An acidic protein surface with exposed hydrophobic side chains poses a double problem: a binder must cover the nonpolar patches while finding partners for the charges around them. The target here is an acyl carrier protein from Streptomyces, and the binder is an antibody Fv. Every structure and binding outcome below comes from computation, not experiment.

Target sequence: MQDLDDFVFLVSSEIGIPVTRDNVGASFDELPRWDSMLMLALLVMLERETQRRIAVPDALESTSLLDLYELAVAP

Starting Fv: VH: QVQLVQSGAEVRKPGASTKVSCKASGYTFTLYGIHWVRQAPGQGLEWMGIISTLMDTTTYAQKLQGRVTMTRDTSTSTVYMELSSLRSEDTAVYYCARRIPDKGSLSHAVAYWGQGTLVTVSS VL: QSVLTQPSSVSGTPGQRVTISCSGSSSNIGSGSVNWYQQLPGTAPKLLIYGNNKRPSGVPDRFSGSKSGTSASLAISGLQSEDEADYYCAARDSSDNTVVFGGGTKLTVL

Modelled complex:
Amino acid sequence: MQDLDDFVFLVSSEIGIPVTRDNVGASFDELPRWDSMLMLALLVMLERETQRRIAVPDALESTSLLDLYELAVAP
Amino acid sequence: QVQLVQSGAEVRKPGASTKVSCKASGYTFTLYGIHWVRQAPGQGLEWMGIISTLMDTTTYAQKLQGRVTMTRDTSTSTVYMELSSLRSEDTAVYYCARRIPDKGSLSHAVAYWGQGTLVTVSS
Amino acid sequence: QSVLTQPSSVSGTPGQRVTISCSGSSSNIGSGSVNWYQQLPGTAPKLLIYGNNKRPSGVPDRFSGSKSGTSASLAISGLQSEDEADYYCAARDSSDNTVVFGGGTKLTVL
């Protein structure tokens, strides 16, 4: 949960999408300013910050930022 | 190596504006936002805001909302902080800063600091 | 008034262990990582601890951090005269995605 709050801050500050804990689970279609071209920038950030590889097909199956977060931090 | 180089010291009168620049080098400019932090003489650190260099979007400290504007120029890898309606209590050293890339966790800690820019507001 | 509360000063003698506390709330320390900064006179702050307890390269292991609930602590073991500095905690505020600092603690080495 602490890492989720840090994720929300990083997405808001680095990617520029106005994300909060309240809307991190919303589908991408419902997020303000979401653009599918931002997916690559987000994956680059997550892989750099978590040091974990994220398979692009798995990322493309995600429907929310919360799904991507859980994919990046899953054991 | 990551460097943040700021513009030089300024003296301004109350009611004027100041615009401090922060030129980044040694990394891909759009991958990291830039924070601004100020410190009045003899006082603690005060966070002012952050700009996303990717999207050119900002979050400002509530206290400064309406007086601060942060912008960036990707062609020069430079961020600007403009503070308007200056008062004597705005006298401070102004720092730009970038976060550490965290190996194995999601960190928002700033680690690379500019050298600081003293802005003096004096009549 | 800083959002995060730190003691204004702490002192110790060389070789001692000292701690600096940082008290916040559920919206900041309670919902995110705590970072610590060291500031020597006339210089920019230096990141000392991030992610509650991680040290950047070049920071000695006698500096350590911890967090519990809405409070955090920086510990300095084997105190040395060069540790005399100001120390700041920082955290994110989850209510508005801003960063908040403590008011700073002056460490004096006697």

Numbering runs sequentially along each chain, without an antibody numbering scheme. Each variant is built on and compared with the template, the best design up to that point. The first template is the starting Fv, which has no reliably modelled position on the target.

The first variant changes heavy-chain His108 to Phe in CDR-H3 and light-chain Gly32 to Tyr in CDR-L1; neither has assignable contacts. Predicted affinity falls. The binding mode remains undefined, so contacts offer no explanation.

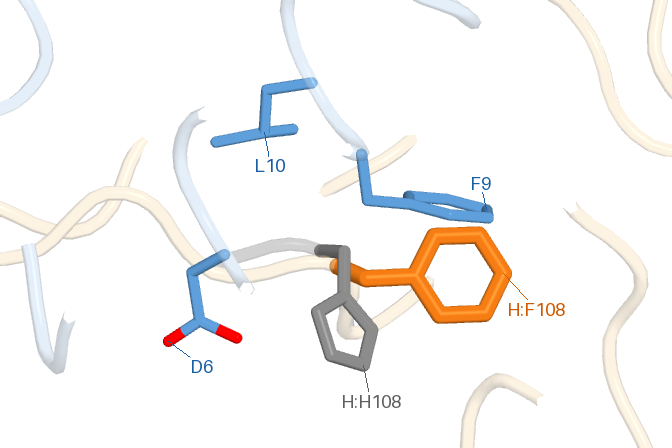
Heavy-chain His108 to Phe near target Asp6, Phe9 and Leu10, with the old side chain gray, the new one orange and target residues blue. Only one of the repeated predictions is pictured each time, with dashes for its possible hydrogen bonds; some don't hold up in repeat predictions, and the text doesn't count them.

Heavy-chain Gly104 to Tyr alters another CDR-H3 residue without defined contacts. Binding rises, per the model, and this variant becomes the template. The complex now has a defined pose, although Tyr104 only grazes target Glu49. Replacing a flexible glycine may help by restricting the loop's shape.

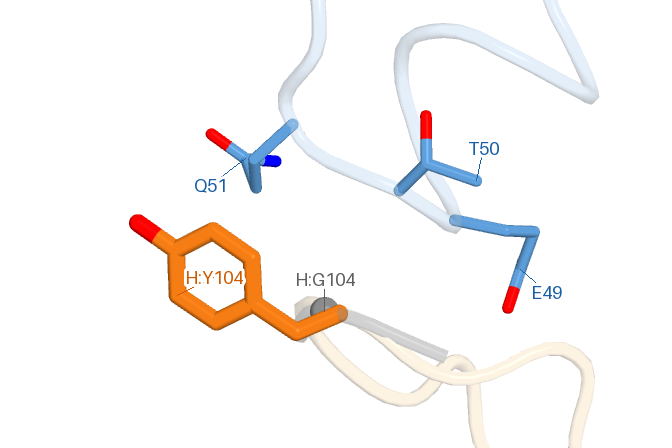
Heavy-chain Gly104 to Tyr, with target Glu49, Thr50 and Gln51.

Light-chain Ser94 to Ile replaces a CDR-L3 residue with no persistent target contact. The predicted outcome is a large loss. The pose becomes uncertain, which the serine's contacts do not explain.

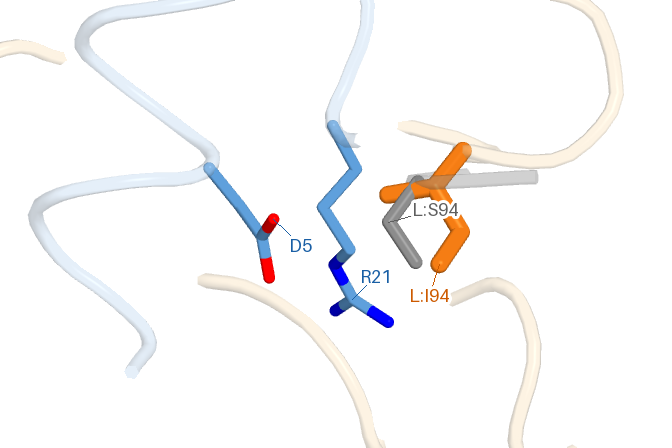
Light-chain Ser94 to Ile, with target Asp5 and Arg21.

Heavy-chain Met55 to Gln and Pro101 to Gln are tested together. Met55, in CDR-H2, rests against target Gly16, while Pro101, in CDR-H3, brushes target Arg48 and Glu49. Modelled affinity falls. No dependable pose remains; lost nonpolar packing or a looser CDR-H3 could be responsible.

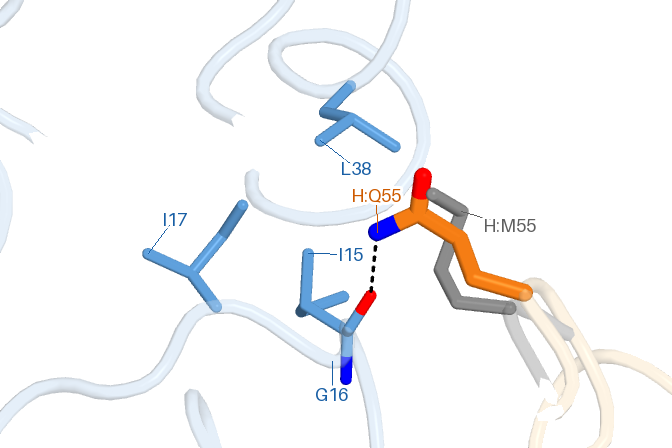
Heavy-chain Met55 to Gln, with target Ile15, Gly16, Ile17 and Leu38.

Another pair is heavy-chain Met55 to Phe and Tyr104 to Phe, at residues that lie against target Gly16 and lightly touch target Glu49, respectively. Binding drops sharply in the model. The Fv can no longer be placed with confidence. A rigid ring may fit poorly where methionine can bend, or the tyrosine hydroxyl may matter.

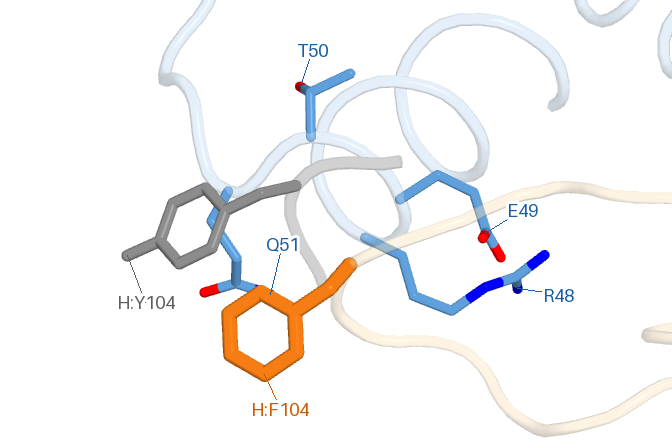
Heavy-chain Tyr104 to Phe, with the variant laid onto the earlier pose beside target Arg48, Glu49, Thr50 and Gln51.

Heavy-chain Leu106 to Ala shortens a CDR-H3 side chain that contacts target Phe7, Leu10, Glu49 and Tyr69. The computed result is a gain, and Ala106 enters the template. The alanine only skims target Asp6, but heavy-chain Met55 gains packing on target Ile17 and Arg33, and its backbone hydrogen-bonds to Arg33. Heavy-chain His108 leaves target Phe9, and light-chain hydrogen bonds to target Asp5 and Ser12 disappear. Removing bulk apparently lets the Fv settle differently, in favor of CDR-H2.

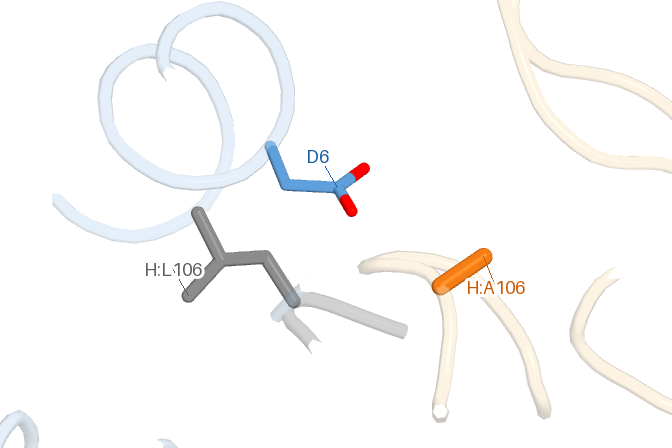
Heavy-chain Leu106 to Ala, with the old binder laid onto the new pose beside target Asp6.

Heavy-chain Pro101 to Asp puts a negative charge where proline lies against target Arg48. Affinity is predicted to fall. Asp101 hardly reaches the arginine and forms no salt bridge, and light-chain Ser33 loses its hydrogen bond to target Gln2. The proline's packing and rigidity seem more useful than a potential charge pair.

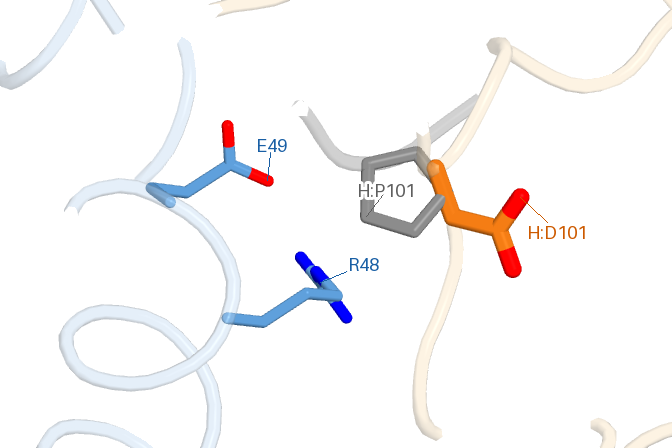
Heavy-chain Pro101 to Asp, with target Arg48 and Glu49.

Heavy-chain Thr57 to Asp is combined with heavy-chain Arg99 to Lys. Thr57, in CDR-H2, hydrogen-bonds to target Arg33 and the Gly16 backbone. Arg99, in CDR-H3, contacts target Leu10 and forms a salt bridge with Glu49, close to the like-charged Arg48. Modelled binding drops steeply. The pose shifts, leaving Asp57 near target Glu49 and Lys99 grazing target Gln2 and Asp3, while CDR-H2 loses contacts with target Ile15, Ile17 and Arg33. Charge repulsion and the lost salt bridge may both contribute.

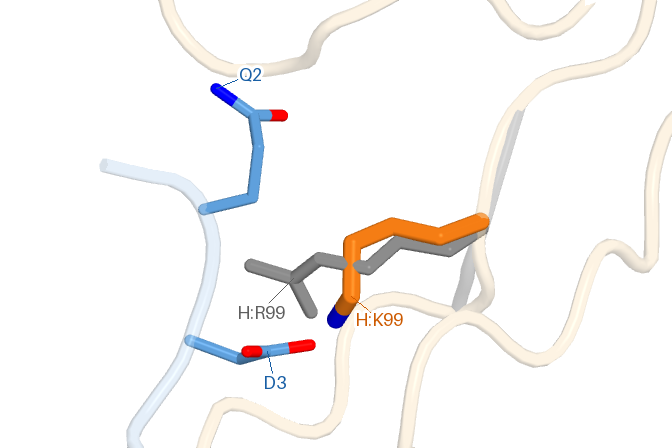
Heavy-chain Arg99 to Lys, with the old binder laid onto the new pose beside target Gln2 and Asp3.

Heavy-chain Thr57 to Asn is paired with light-chain Gly32 to Ser. The threonine bonds to target Gly16 and Arg33, whereas the glycine has no lasting contact. The prediction is a gain, and both substitutions are carried forward. Asn57 keeps the packing on target Gly16 and hydrogen-bonds to the Ser12 backbone. Light-chain Ser32 stays off the target, and its neighbor Ser33 releases target Gln2. A neutral amide plausibly suits the exposed backbone, but neither substitution can be credited alone.

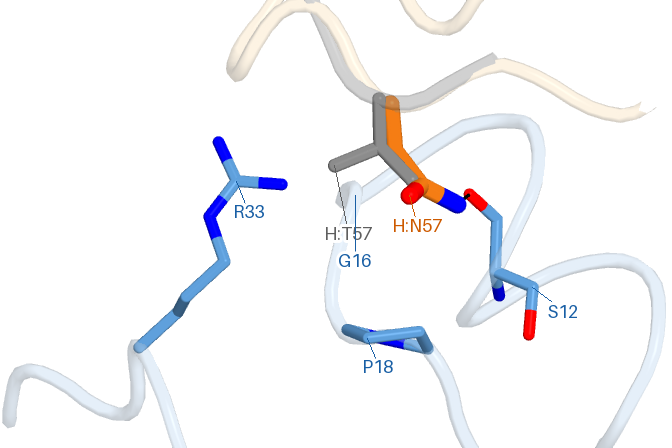
Heavy-chain Thr57 to Asn, with target Ser12, Gly16, Pro18 and Arg33.

Heavy-chain Arg99 to Trp replaces a residue that now bridges target Glu14 and Glu49 while lying against Leu10. Predicted affinity falls far below the template's. The pose is unresolved, probably because a bulky, neutral ring cannot satisfy the carboxylates.

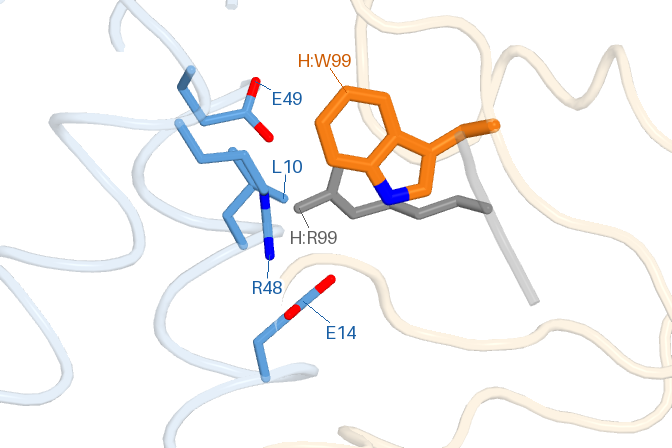
Heavy-chain Arg99 to Trp, with target Leu10, Glu14, Arg48 and Glu49.

Heavy-chain Ser105 to Thr adds a methyl group to a CDR-H3 residue that shares a backbone hydrogen bond with target Met1. Binding drops markedly, per the model. That bond survives and heavy-chain Ser107 gains one to target Asp6, but heavy-chain Ser52 loses its backbone bond to target Ser13. Branching may disturb how the loops sit, although these changes hardly explain so large an effect.

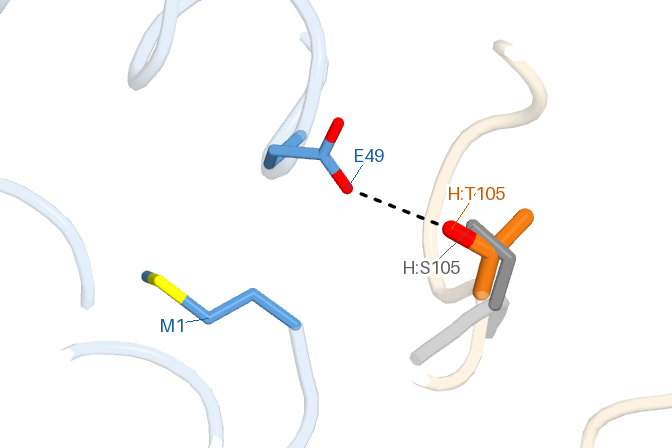
Heavy-chain Ser105 to Thr, with target Met1 and Glu49.

Heavy-chain Arg99 to Lys, made alone, keeps the positive charge at the position contacting target Leu10, Glu14 and Glu49. The expected outcome is a large loss. Lys99 retains only the Glu49 salt bridge, and heavy-chain Ile50 and Ser52 lose contacts with target Phe9 and Ser13, respectively. Arginine's longer reach and broad guanidinium group evidently provide something that charge alone does not.

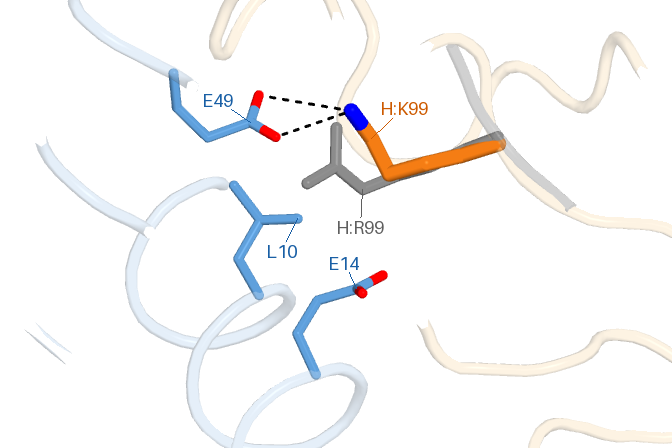
Heavy-chain Arg99 to Lys, with target Leu10, Glu14 and Glu49.

Heavy-chain Ile50 to His accompanies heavy-chain Ser107 to Val. Ile50, in CDR-H2, covers target Phe9 and Ser13; Ser107, in CDR-H3, meets target Phe9 and Leu10. Computed affinity falls substantially. Val107 keeps those contacts, but His50 leaves Phe9 and only brushes target Ser13 and Glu14. Heavy-chain Met55 and Asn57 find new contacts, while Ser52 and Leu54 lose theirs with target Ser13 and Ile15. Lost hydrophobic cover is a plausible cause, though the valine may share the blame.

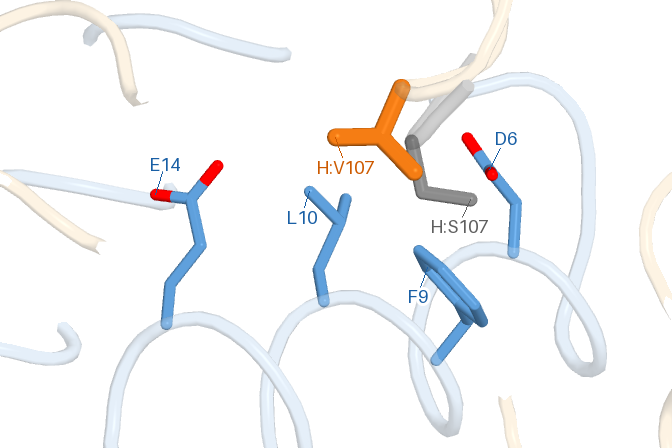
Heavy-chain Ser107 to Val, with target Asp6, Phe9, Leu10 and Glu14.

Heavy-chain Asn57 to His is made with heavy-chain Lys103 to Ala. Asn57 bonds to the target Ser12 backbone and touches Gly16; Lys103, in CDR-H3, contacts target Thr50 and pairs backbones with Met1. Predicted binding drops. His57 lies against target Ser12, Gly16 and Pro18 without the hydrogen bond. Ala103 keeps the Met1 bond and meets target Gln51, but heavy-chain Asp102 loses its own backbone bond to Met1. The added packing apparently fails to repay the lost polar interactions.

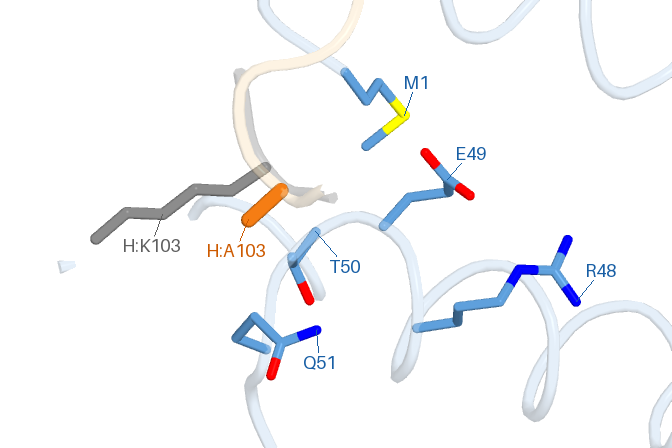
Heavy-chain Lys103 to Ala, with target Met1, Arg48, Glu49, Thr50 and Gln51.

Heavy-chain Gly33 to Lys adds a long, charged side chain in CDR-H1, where glycine just touches target Ser13 and Glu14. The modelled result is a heavy loss. Lys33 contacts target Gln2 and forms salt bridges with Asp3 and Asp6, but in a different pose. The original arrangement probably has no room for it.

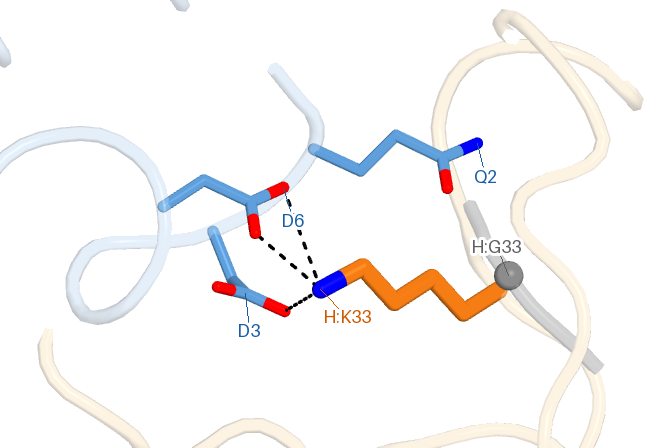
Heavy-chain Gly33 to Lys, with the old binder laid onto the new pose beside target Gln2, Asp3 and Asp6.

Heavy-chain Asn57 to Thr and Ala106 to Leu restore two starting residues. Asn57 engages target Ser12 and Gly16, and Ala106 grazes target Asp6. Predicted affinity falls sharply. No trustworthy pose emerges; the result agrees with the earlier gains involving these positions but does not separate them.

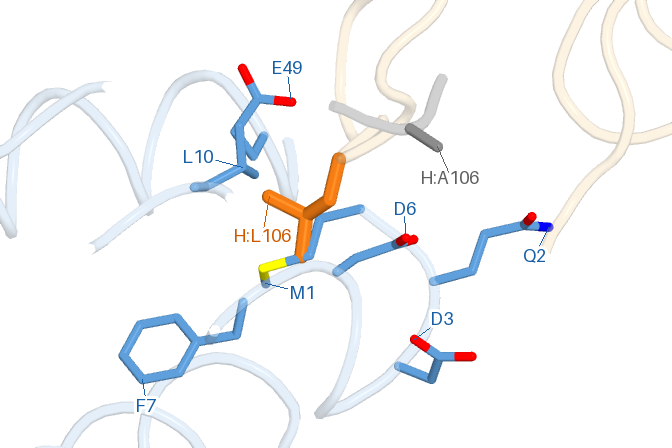
Heavy-chain Ala106 to Leu, with the variant laid onto the earlier pose near target residues including Asp6, Phe7, Leu10 and Glu49.

Heavy-chain Ala106 to Pro places a ring at the position that skims target Asp6. Binding rises in the model, and the substitution is kept. Pro106 touches target Gln2 and Asp6 only lightly, but neighboring heavy-chain Ser107 now packs against Asp6 and hydrogen-bonds to it through both backbone and side chain. Light-chain Arg92 gives up a salt bridge with target Asp3. Proline likely holds the loop in a useful shape without leucine's bulk.

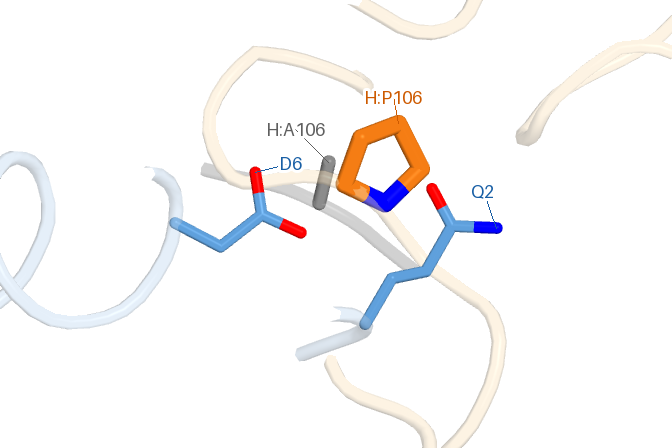
Heavy-chain Ala106 to Pro, with target Gln2 and Asp6.

This variant is the best overall, with a confidently modelled interface and predicted binding far better than at the start. It carries heavy-chain Thr57 to Asn, Gly104 to Tyr and Leu106 to Pro, together with light-chain Gly32 to Ser.

Final Fv: VH: QVQLVQSGAEVRKPGASTKVSCKASGYTFTLYGIHWVRQAPGQGLEWMGIISTLMDNTTYAQKLQGRVTMTRDTSTSTVYMELSSLRSEDTAVYYCARRIPDKYSPSHAVAYWGQGTLVTVSS VL: QSVLTQPSSVSGTPGQRVTISCSGSSSNIGSSSVNWYQQLPGTAPKLLIYGNNKRPSGVPDRFSGSKSGTSASLAISGLQSEDEADYYCAARDSSDNTVVFGGGTKLTVL

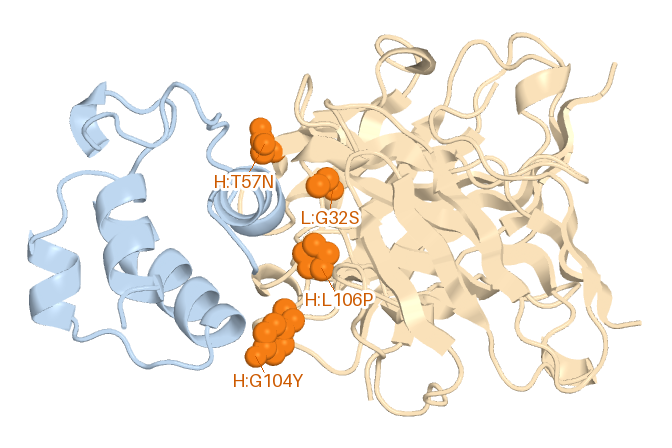
The final complex, with the target pale blue, the binder pale orange and side chains that differ from the start as orange spheres.

The predictions favor a binder that covers target Phe9 and Leu10 and pairs with the nearby acids. Heavy-chain His35, Ile50 and Ser107 and light-chain Arg92 and Asn97 surround Phe9, with Arg92 also bridging to target Asp6. Heavy-chain position 99 calls for arginine, which lies against target Leu10 and pairs with Glu49. Along target Ser12 to Gly16, the favored heavy-chain residues are glycine at 33, neutral hydrogen-bonding side chains at 52 and 57, and nonpolar Leu54 and Met55. The methionine also reaches target Arg33 and Leu38, while heavy-chain Asp56 pairs with Arg33.

In CDR-H3, shape appears to matter as much as side-chain contact. The models prefer prolines at 101 and 106, tyrosine at 104 and serine at 105, in a loop whose backbone bonds to target Met1, Gln2, Asp6 and Glu49. They disfavor replacing heavy-chain Arg99, adding bulk at heavy-chain 33 or 105, restoring Leu106, placing isoleucine at light-chain 94, and adding charges merely because an opposite charge lies nearby.